The binder covered a largely helical patch of bacterial integration host factor, where small hydrophobic side chains lie beside a cluster of charged and polar ones.

Target sequence: MLSTAIADDQTQQLQALRQANRVRLARAELKRRIAAGTVSASTVVLDCPWEAASMEIGDLLRSQRRWGGARCRRLLVSVGLSENKQLGTLTDRQREVLAAVLEAGAVGASGTAAAGDGEPAGRPRRRELSPV

Starting binder: NKLKEILEFLKKAKKDGESKYSKKLSKYIVYLYRYQNLEELKSKFISIYANIENDEELDKFVEFIIKKIEKALQ

The predicted pose of the binder on its target:
């Protein structure tokens, strides 16, 4: 009877299922924090915590409040990234660009940056940084 | 002014090796994308920059941006 080999296989299967479930639950919590505004998507891109590494960029972007498919698509086209690319596969440069674009909040609101306020002056980015 | 500040930095980075300044370079390139209306460069140059994967392409990109800033400052 090969019950020991079968038990090892079942144990490995259960451990894999437990790990997959931990990732799923942690990612769901991360998405809730992003939607609530308690963590920014740009911070998640820069830090790429373990639960986010296999998360697709499109899923991250759509987790943000007021980010629908059109806004997400415009940002991804502008930075040349696929919505299906996983956060953990970004190069450092892709990560830096994506995070900076998200912090500026500008893809869907490509305001003229007119009136001097568009300059990244020494003052806060006006109203979008006030809560900070 | 900010364009001159960026130009000075880009020339320094080109001389010293752009990869040494990756984070600061990325911040300035995104600044140009957002706040400086350099015609011909809007959406295309930020995606080109983000997806550069070798030093030769990076050097050519930086040289191209330097030329555009110099033209805008004339």
């Amino acid at each position: 009877m090969l019950s020991t080999a079968i038990a090892d296989d079942q144990t490995q299967q259960l451990q894999a299922l437990r790990q997959a479930n931990r990732v799923r639950l942690a990612r769901a919590e991360l998405k809730r924090r992003i939607a609530a505004g308690t963590v920014s998507a740009s911070t998640v891109v820069l830090d790429c915590p373990w639960e986010a590494a296999s998360m697709e960029i499109g899923d991250l972007l759509r987790s943000q409040r007021r980010w629908g498919g059109a806004r997400c698509r415009r940002l991804l086209v502008s930075v040349g990234l696929s919505e299906n690319k996983q956060l953990g596969t970004l190069t450092d440069r892709q990560r830096e660009v994506l995070a900076a674009v998200l912090e500026a909040g500008a893809v869907g609101a490509s305001g003229t940056a007119a009136a001097g306020d568009g300059e990244p002056a020494g003052r806060p980015r006006r109203r979008e940084l006030s809560p900070v | 002014n900010k364009l001159k500040e960026i130009l000075e930095f880009l020339k320094k980075a080109k001389k010293d090796g752009e990869s040494k300044y990756s984070k600061k370079l990325s911040k300035y390139i995104v600044y140009l994308y957002r706040y400086q209306n350099l015609e011909e460069l809007k959406s295309k140059f930020i995606s080109i920059y983000a997806n550069i994967e070798n030093d030769e392409e990076l050097d050519k990109f930086v040289e191209f941006i330097i030329k555009k800033i110099e033209k805008a400052l004339q």

One target helix presented R93, Q94 and E96, followed by the nonpolar V97, A100 and A104. Alongside it, a neighbouring helix ended at V79 and G80. From the binder's second helix, S22 and S26 hydrogen bonded to target E96, V30 rested on V97 and A100, R34 lay against A104, and Y35 reached P120.

From the binder's third helix, I46, Y49 and A50 gathered around target V97, with Y49 also against R93. Binder S47 touched target V79, and N51 hydrogen bonded to Q94 and to the backbone of V79 and G80. Target R93 also met the backbone of binder I52 and the side chain of binder L58.

All structures here were predicted, and every effect comes from comparing computed assessments of the interface, with nothing measured. Each mutant carried one swap in the binder and was compared with the template, the best design up to that point.

## Position 35, proline

Y35P ranked about level with the starting design. The tyrosine, in the second helix, had leaned on target P120, whereas proline found no lasting partner. The binder settled differently, bringing its K23 against target E96 and its K27 into a salt bridge with E103. In exchange, binder V30 and I46 left target V97, and N51 lost its hydrogen bond to the V79 backbone. These gains and losses may have cancelled, and the template was unchanged.

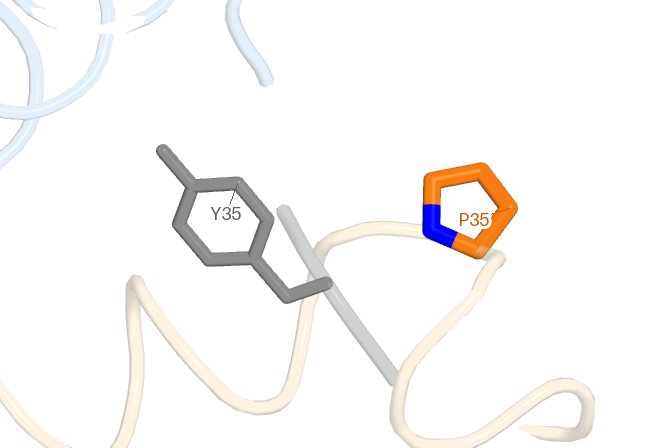
Y35P with the old binder laid onto the new pose, the old side chain gray and the new one orange; target residues, blue in these close-ups, are too distant to be drawn here. Here and below, any dashes link polar atoms that lie close in one sampled model; the text counts only contacts that most of the models share.

## Position 52, glutamine

I52Q scored far below the template. The isoleucine sat in the loop after the third helix, where its backbone hydrogen bonded to target R93. With glutamine, the binder could not be placed on the target with any confidence. Glutamine has the same backbone groups, so that bond alone does not explain the result. The branched, hydrophobic side chain may have been holding the loop in shape.

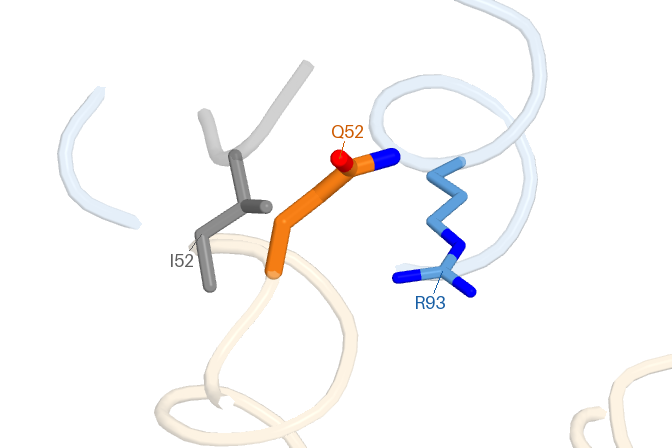
I52Q beside target R93.

## Position 58, valine

The swap L58V was predicted to be advantageous. Leucine had reached from the fourth helix to lie against target R93, and the shorter valine only grazed it. The binder moved, and its S47 gained a backbone-to-backbone hydrogen bond with target S78. Trimming the side chain plausibly let the third helix sit better against the target, gaining more there than was given up at R93. This mutant became the template.

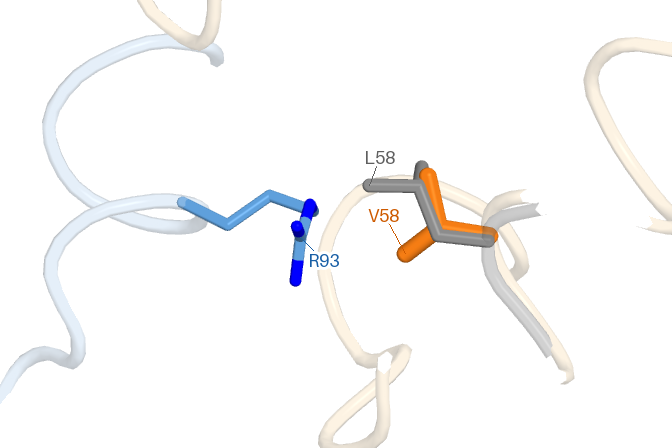
L58V near target R93, with the old binder laid onto the new pose.

## Position 34, glutamine

With R34Q, the ranking stayed about where it was. Both arginine and glutamine lay against target A104 from the second helix, although the binder's placement altered. Alanine offers only a methyl group to touch, so the arginine's charge probably contributed little there. The template kept R34.

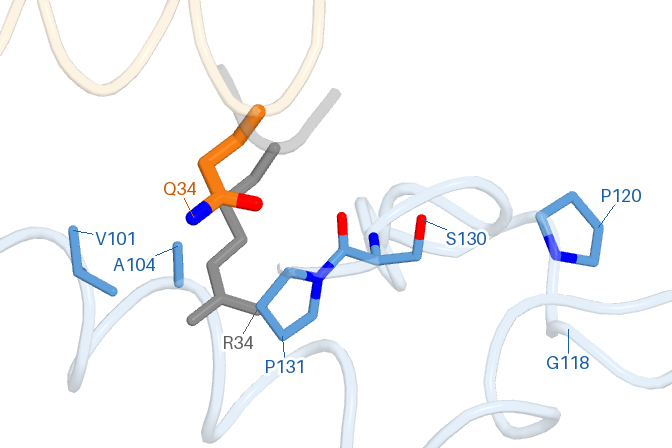
R34Q with target V101, A104, G118, P120, S130 and P131.

## Position 52, histidine

I52H ranked far lower than the template. The binder was displaced, and where isoleucine had made a backbone hydrogen bond to target R93, histidine hardly reached that residue. A flat, polar ring had now fared as poorly as a flexible amide. Together they suggest that this loop needed the shape or hydrophobicity of isoleucine to present its backbone to the target.

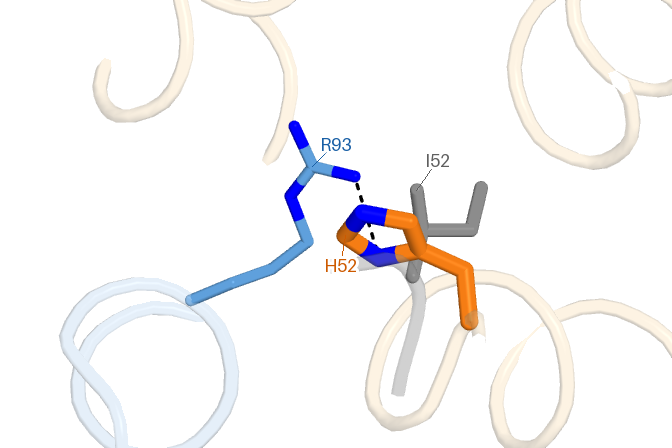
I52H beside target R93.

## Position 50, valine

A50V was predicted to be damaging. Alanine in the third helix had sat against target V97. Valine kept that contact and added L81, while binder I52 came to rest against R93. However, binder S47 lost both its backbone bond to target S78 and its contact with V79, and N51 lost its bond to the V79 backbone. The extra methyl groups seem to have wedged the helix away from this edge of the site, at a cost the new nonpolar contacts did not repay.

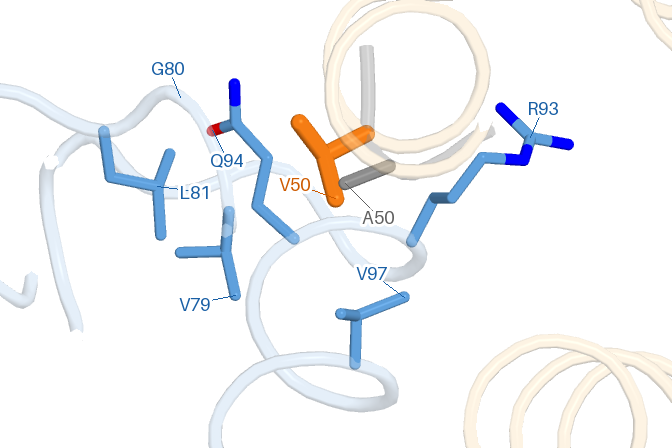
A50V among target V79, G80, L81, R93, Q94 and V97.

## Position 46, leucine

The I46L mutant scored above the template. Like isoleucine, leucine lay against target V97 from the third helix, but the binder adjusted its seat and its Y33 came into contact with target S78. The two side chains are equally large and similarly hydrophobic, which points to shape as the cause. Leucine branches further from the backbone and generally suits a helix better, and either feature could have eased the fit. The swap joined L58V in the template.

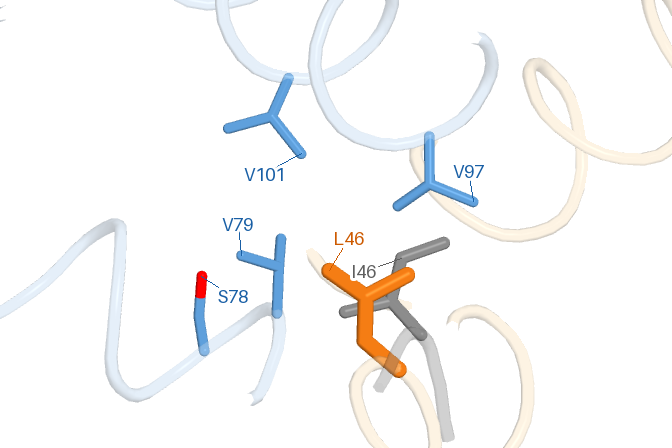
I46L with target S78, V79, V97 and V101.

## Position 34, methionine

R34M was predicted to be tolerated, with no clear gain. Methionine took over the arginine's contact with target A104 as the binder repositioned. A nonpolar chain might seem the better partner for alanine, but this contact appeared indifferent to polarity. The swap was not carried forward.

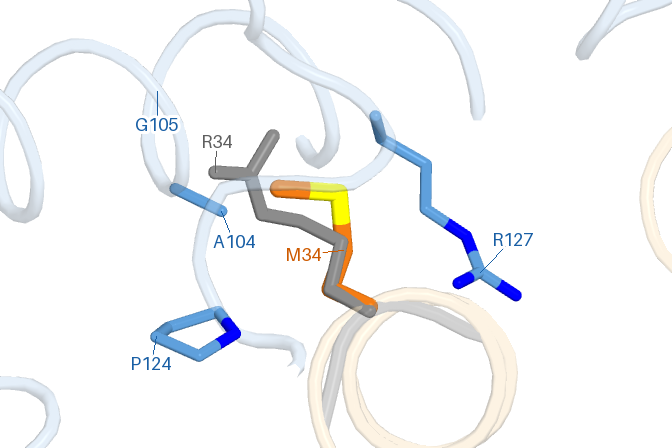
R34M with target A104, G105, P124 and R127, the old binder laid onto the new pose.

## Position 26, histidine

S26H fell far below the template in the ranking. Serine, in the second helix, had nestled against target E96 and hydrogen bonded to it. Histidine touched both E96 and R93 but did not keep the bond. The binder moved, its S22 also lost its hydrogen bond to E96, and its Y49 went from lying against R93 to hydrogen bonding with it. The ring was probably too bulky for a spot where small hydroxyls could approach the carboxylate closely.

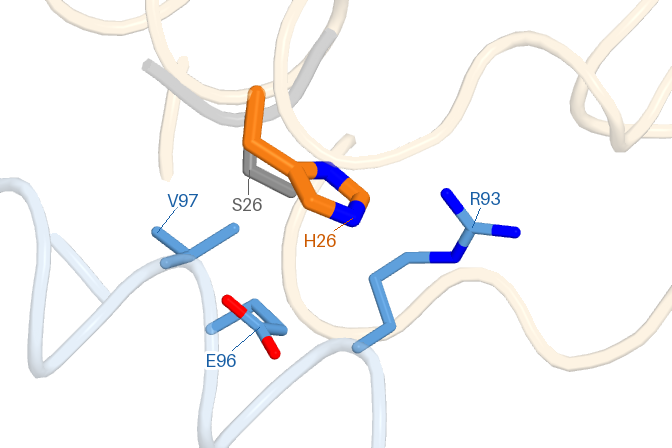
S26H with target R93, E96 and V97.

## Position 36, asparagine

Q36N scored much the same as the template, which was retained. Neither amide made lasting contact with the target from this binder loop. The modelled placement changed, but shortening the side chain by one carbon had no evident bearing on the interface.

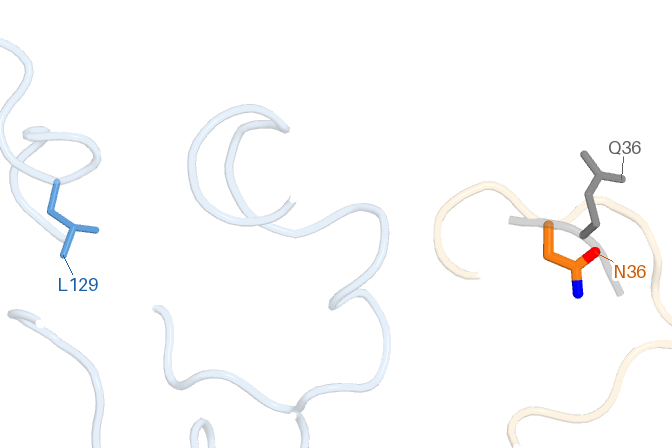
Q36N near target L129.

## Position 49, arginine

Y49R was predicted to be severely damaging. From the third helix, the tyrosine had spanned target R93 and V97, and the mutant yielded no reliable model of the complex. An aromatic ring can lie along an arginine while also covering a valine. Replacing it probably removed that broad surface and set one positive charge against another.

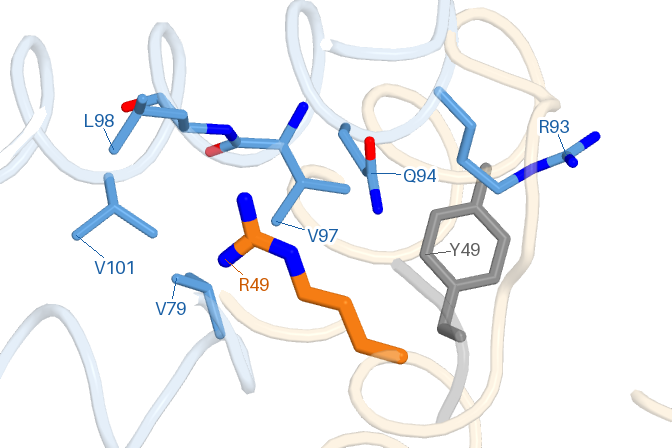
Y49R laid onto the earlier design's pose, with target V79, R93, Q94, V97, L98 and V101.

## Position 18, proline

E18P left the ranking essentially unchanged and was not adopted. This residue of the second helix had no persistent target partner before or after the swap, though the binder sat somewhat differently. Proline often disrupts helices, but it may have been accommodated here because the position precedes the stretch that engaged the target.

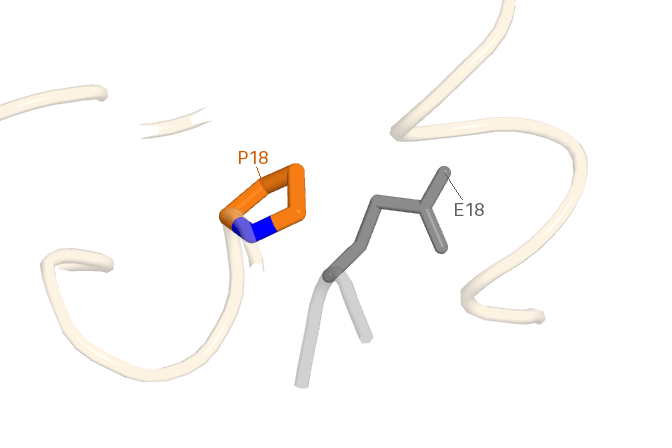
E18P, with no target residue close enough to be drawn.

## Position 43, glutamate

The S43E mutant ranked alongside the template without replacing it. The binder's orientation changed, but neither serine nor glutamate held a contact with the target from the loop before the third helix. The added negative charge apparently found nothing to pair with or to repel.

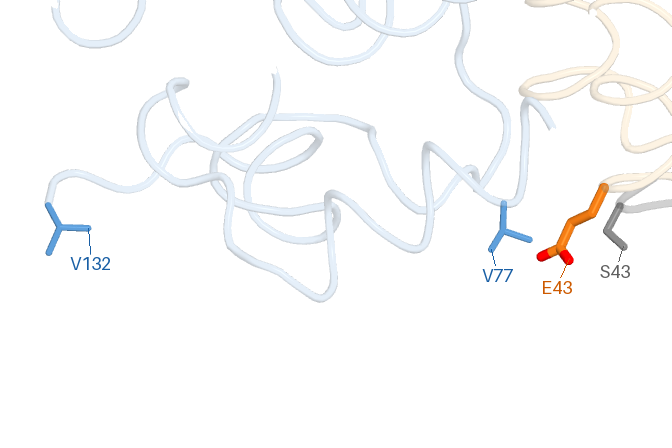
S43E near target V77 and V132.

## Position 41, isoleucine

L41I was predicted to be neutral, so leucine stayed. The binder again moved, and neither isomer engaged the target consistently from this loop. Changing the branching had mattered at position 46, which lay on target V97, but here there seemed to be no target surface to fit.

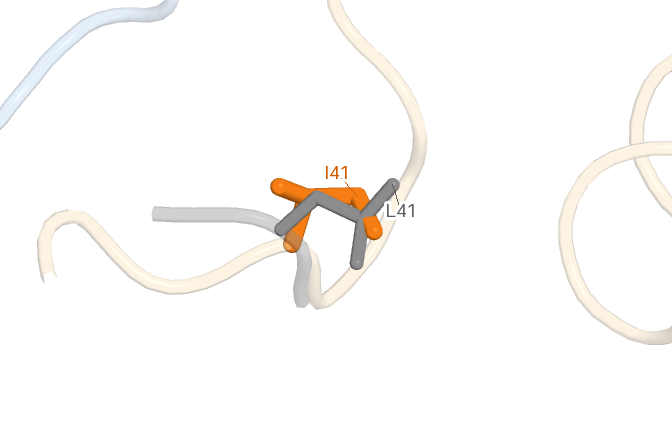
L41I with the old binder laid onto the new pose, and no target residue near enough to be drawn.

## Position 42, glutamine

K42Q scored neither clearly above nor below the template and was set aside. Despite a change in the binder's placement, glutamine remained as free of stable target contacts as lysine had been. The positive charge at this loop position appeared dispensable.

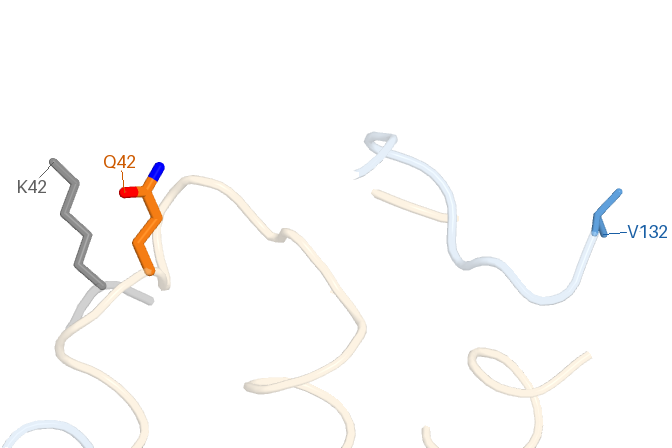
K42Q near target V132.

## Position 34, alanine

R34A ranked about the same as the template. Alanine gave up the arginine's contact with target A104, and the binder resettled. Since glutamine and methionine had kept that contact to no better effect, it was probably peripheral. Arginine remained in place.

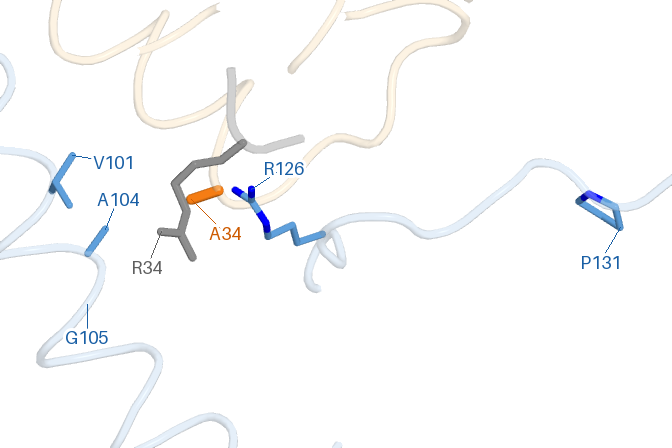
R34A with target V101, A104, G105, R126 and P131.

## The final design

The best design was the I46L/L58V mutant, which ranked far higher than the starting binder and had a confidently predicted interface.

Final binder: NKLKEILEFLKKAKKDGESKYSKKLSKYIVYLYRYQNLEELKSKFLSIYANIENDEEVDKFVEFIIKKIEKALQ

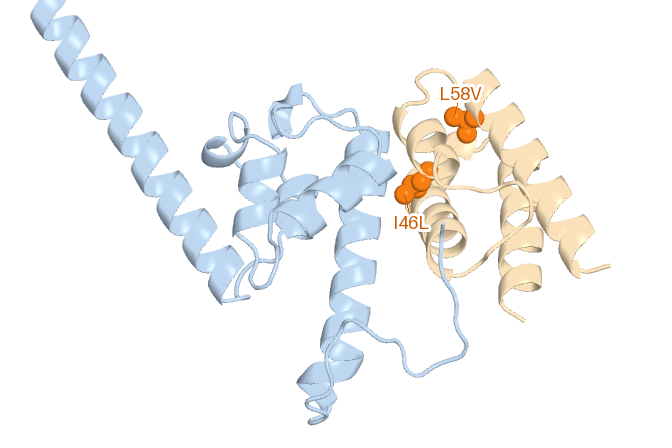
The final complex, with the target pale blue, the binder pale orange and the side chains that differ from the start as orange spheres.

## What this target wants

The predictions favored a binder that covered target V97 with well-fitted nonpolar groups: leucine over isoleucine at binder position 46, an aromatic ring at 49 that also lay against R93, and a small alanine at 50. Binder V30 extended this cover over target A100 and V101, and Y33 met S78.

Around that centre, the favored models kept close hydrogen bonds. Binder S22 and S26 engaged target E96, with K23 alongside. The backbone of binder S47 paired with that of target S78, and N51 bonded to Q94 and the V79 backbone. Of these binder residues only S26 was swapped, so the case for the others rests on their modelled contacts. Near target R93, the predictions preferred isoleucine at binder position 52, apparently to support its backbone bond, and valine over leucine at 58.

The swaps predicted to be damaging added bulk at binder positions 26 or 50, put a positive charge at 49, or made 52 polar. Those tried at 18, 34, 35, 36, 41, 42 and 43 made little difference. Overall, the predictions favored modest changes of hydrophobic shape that preserved the hydrogen bonds around the site.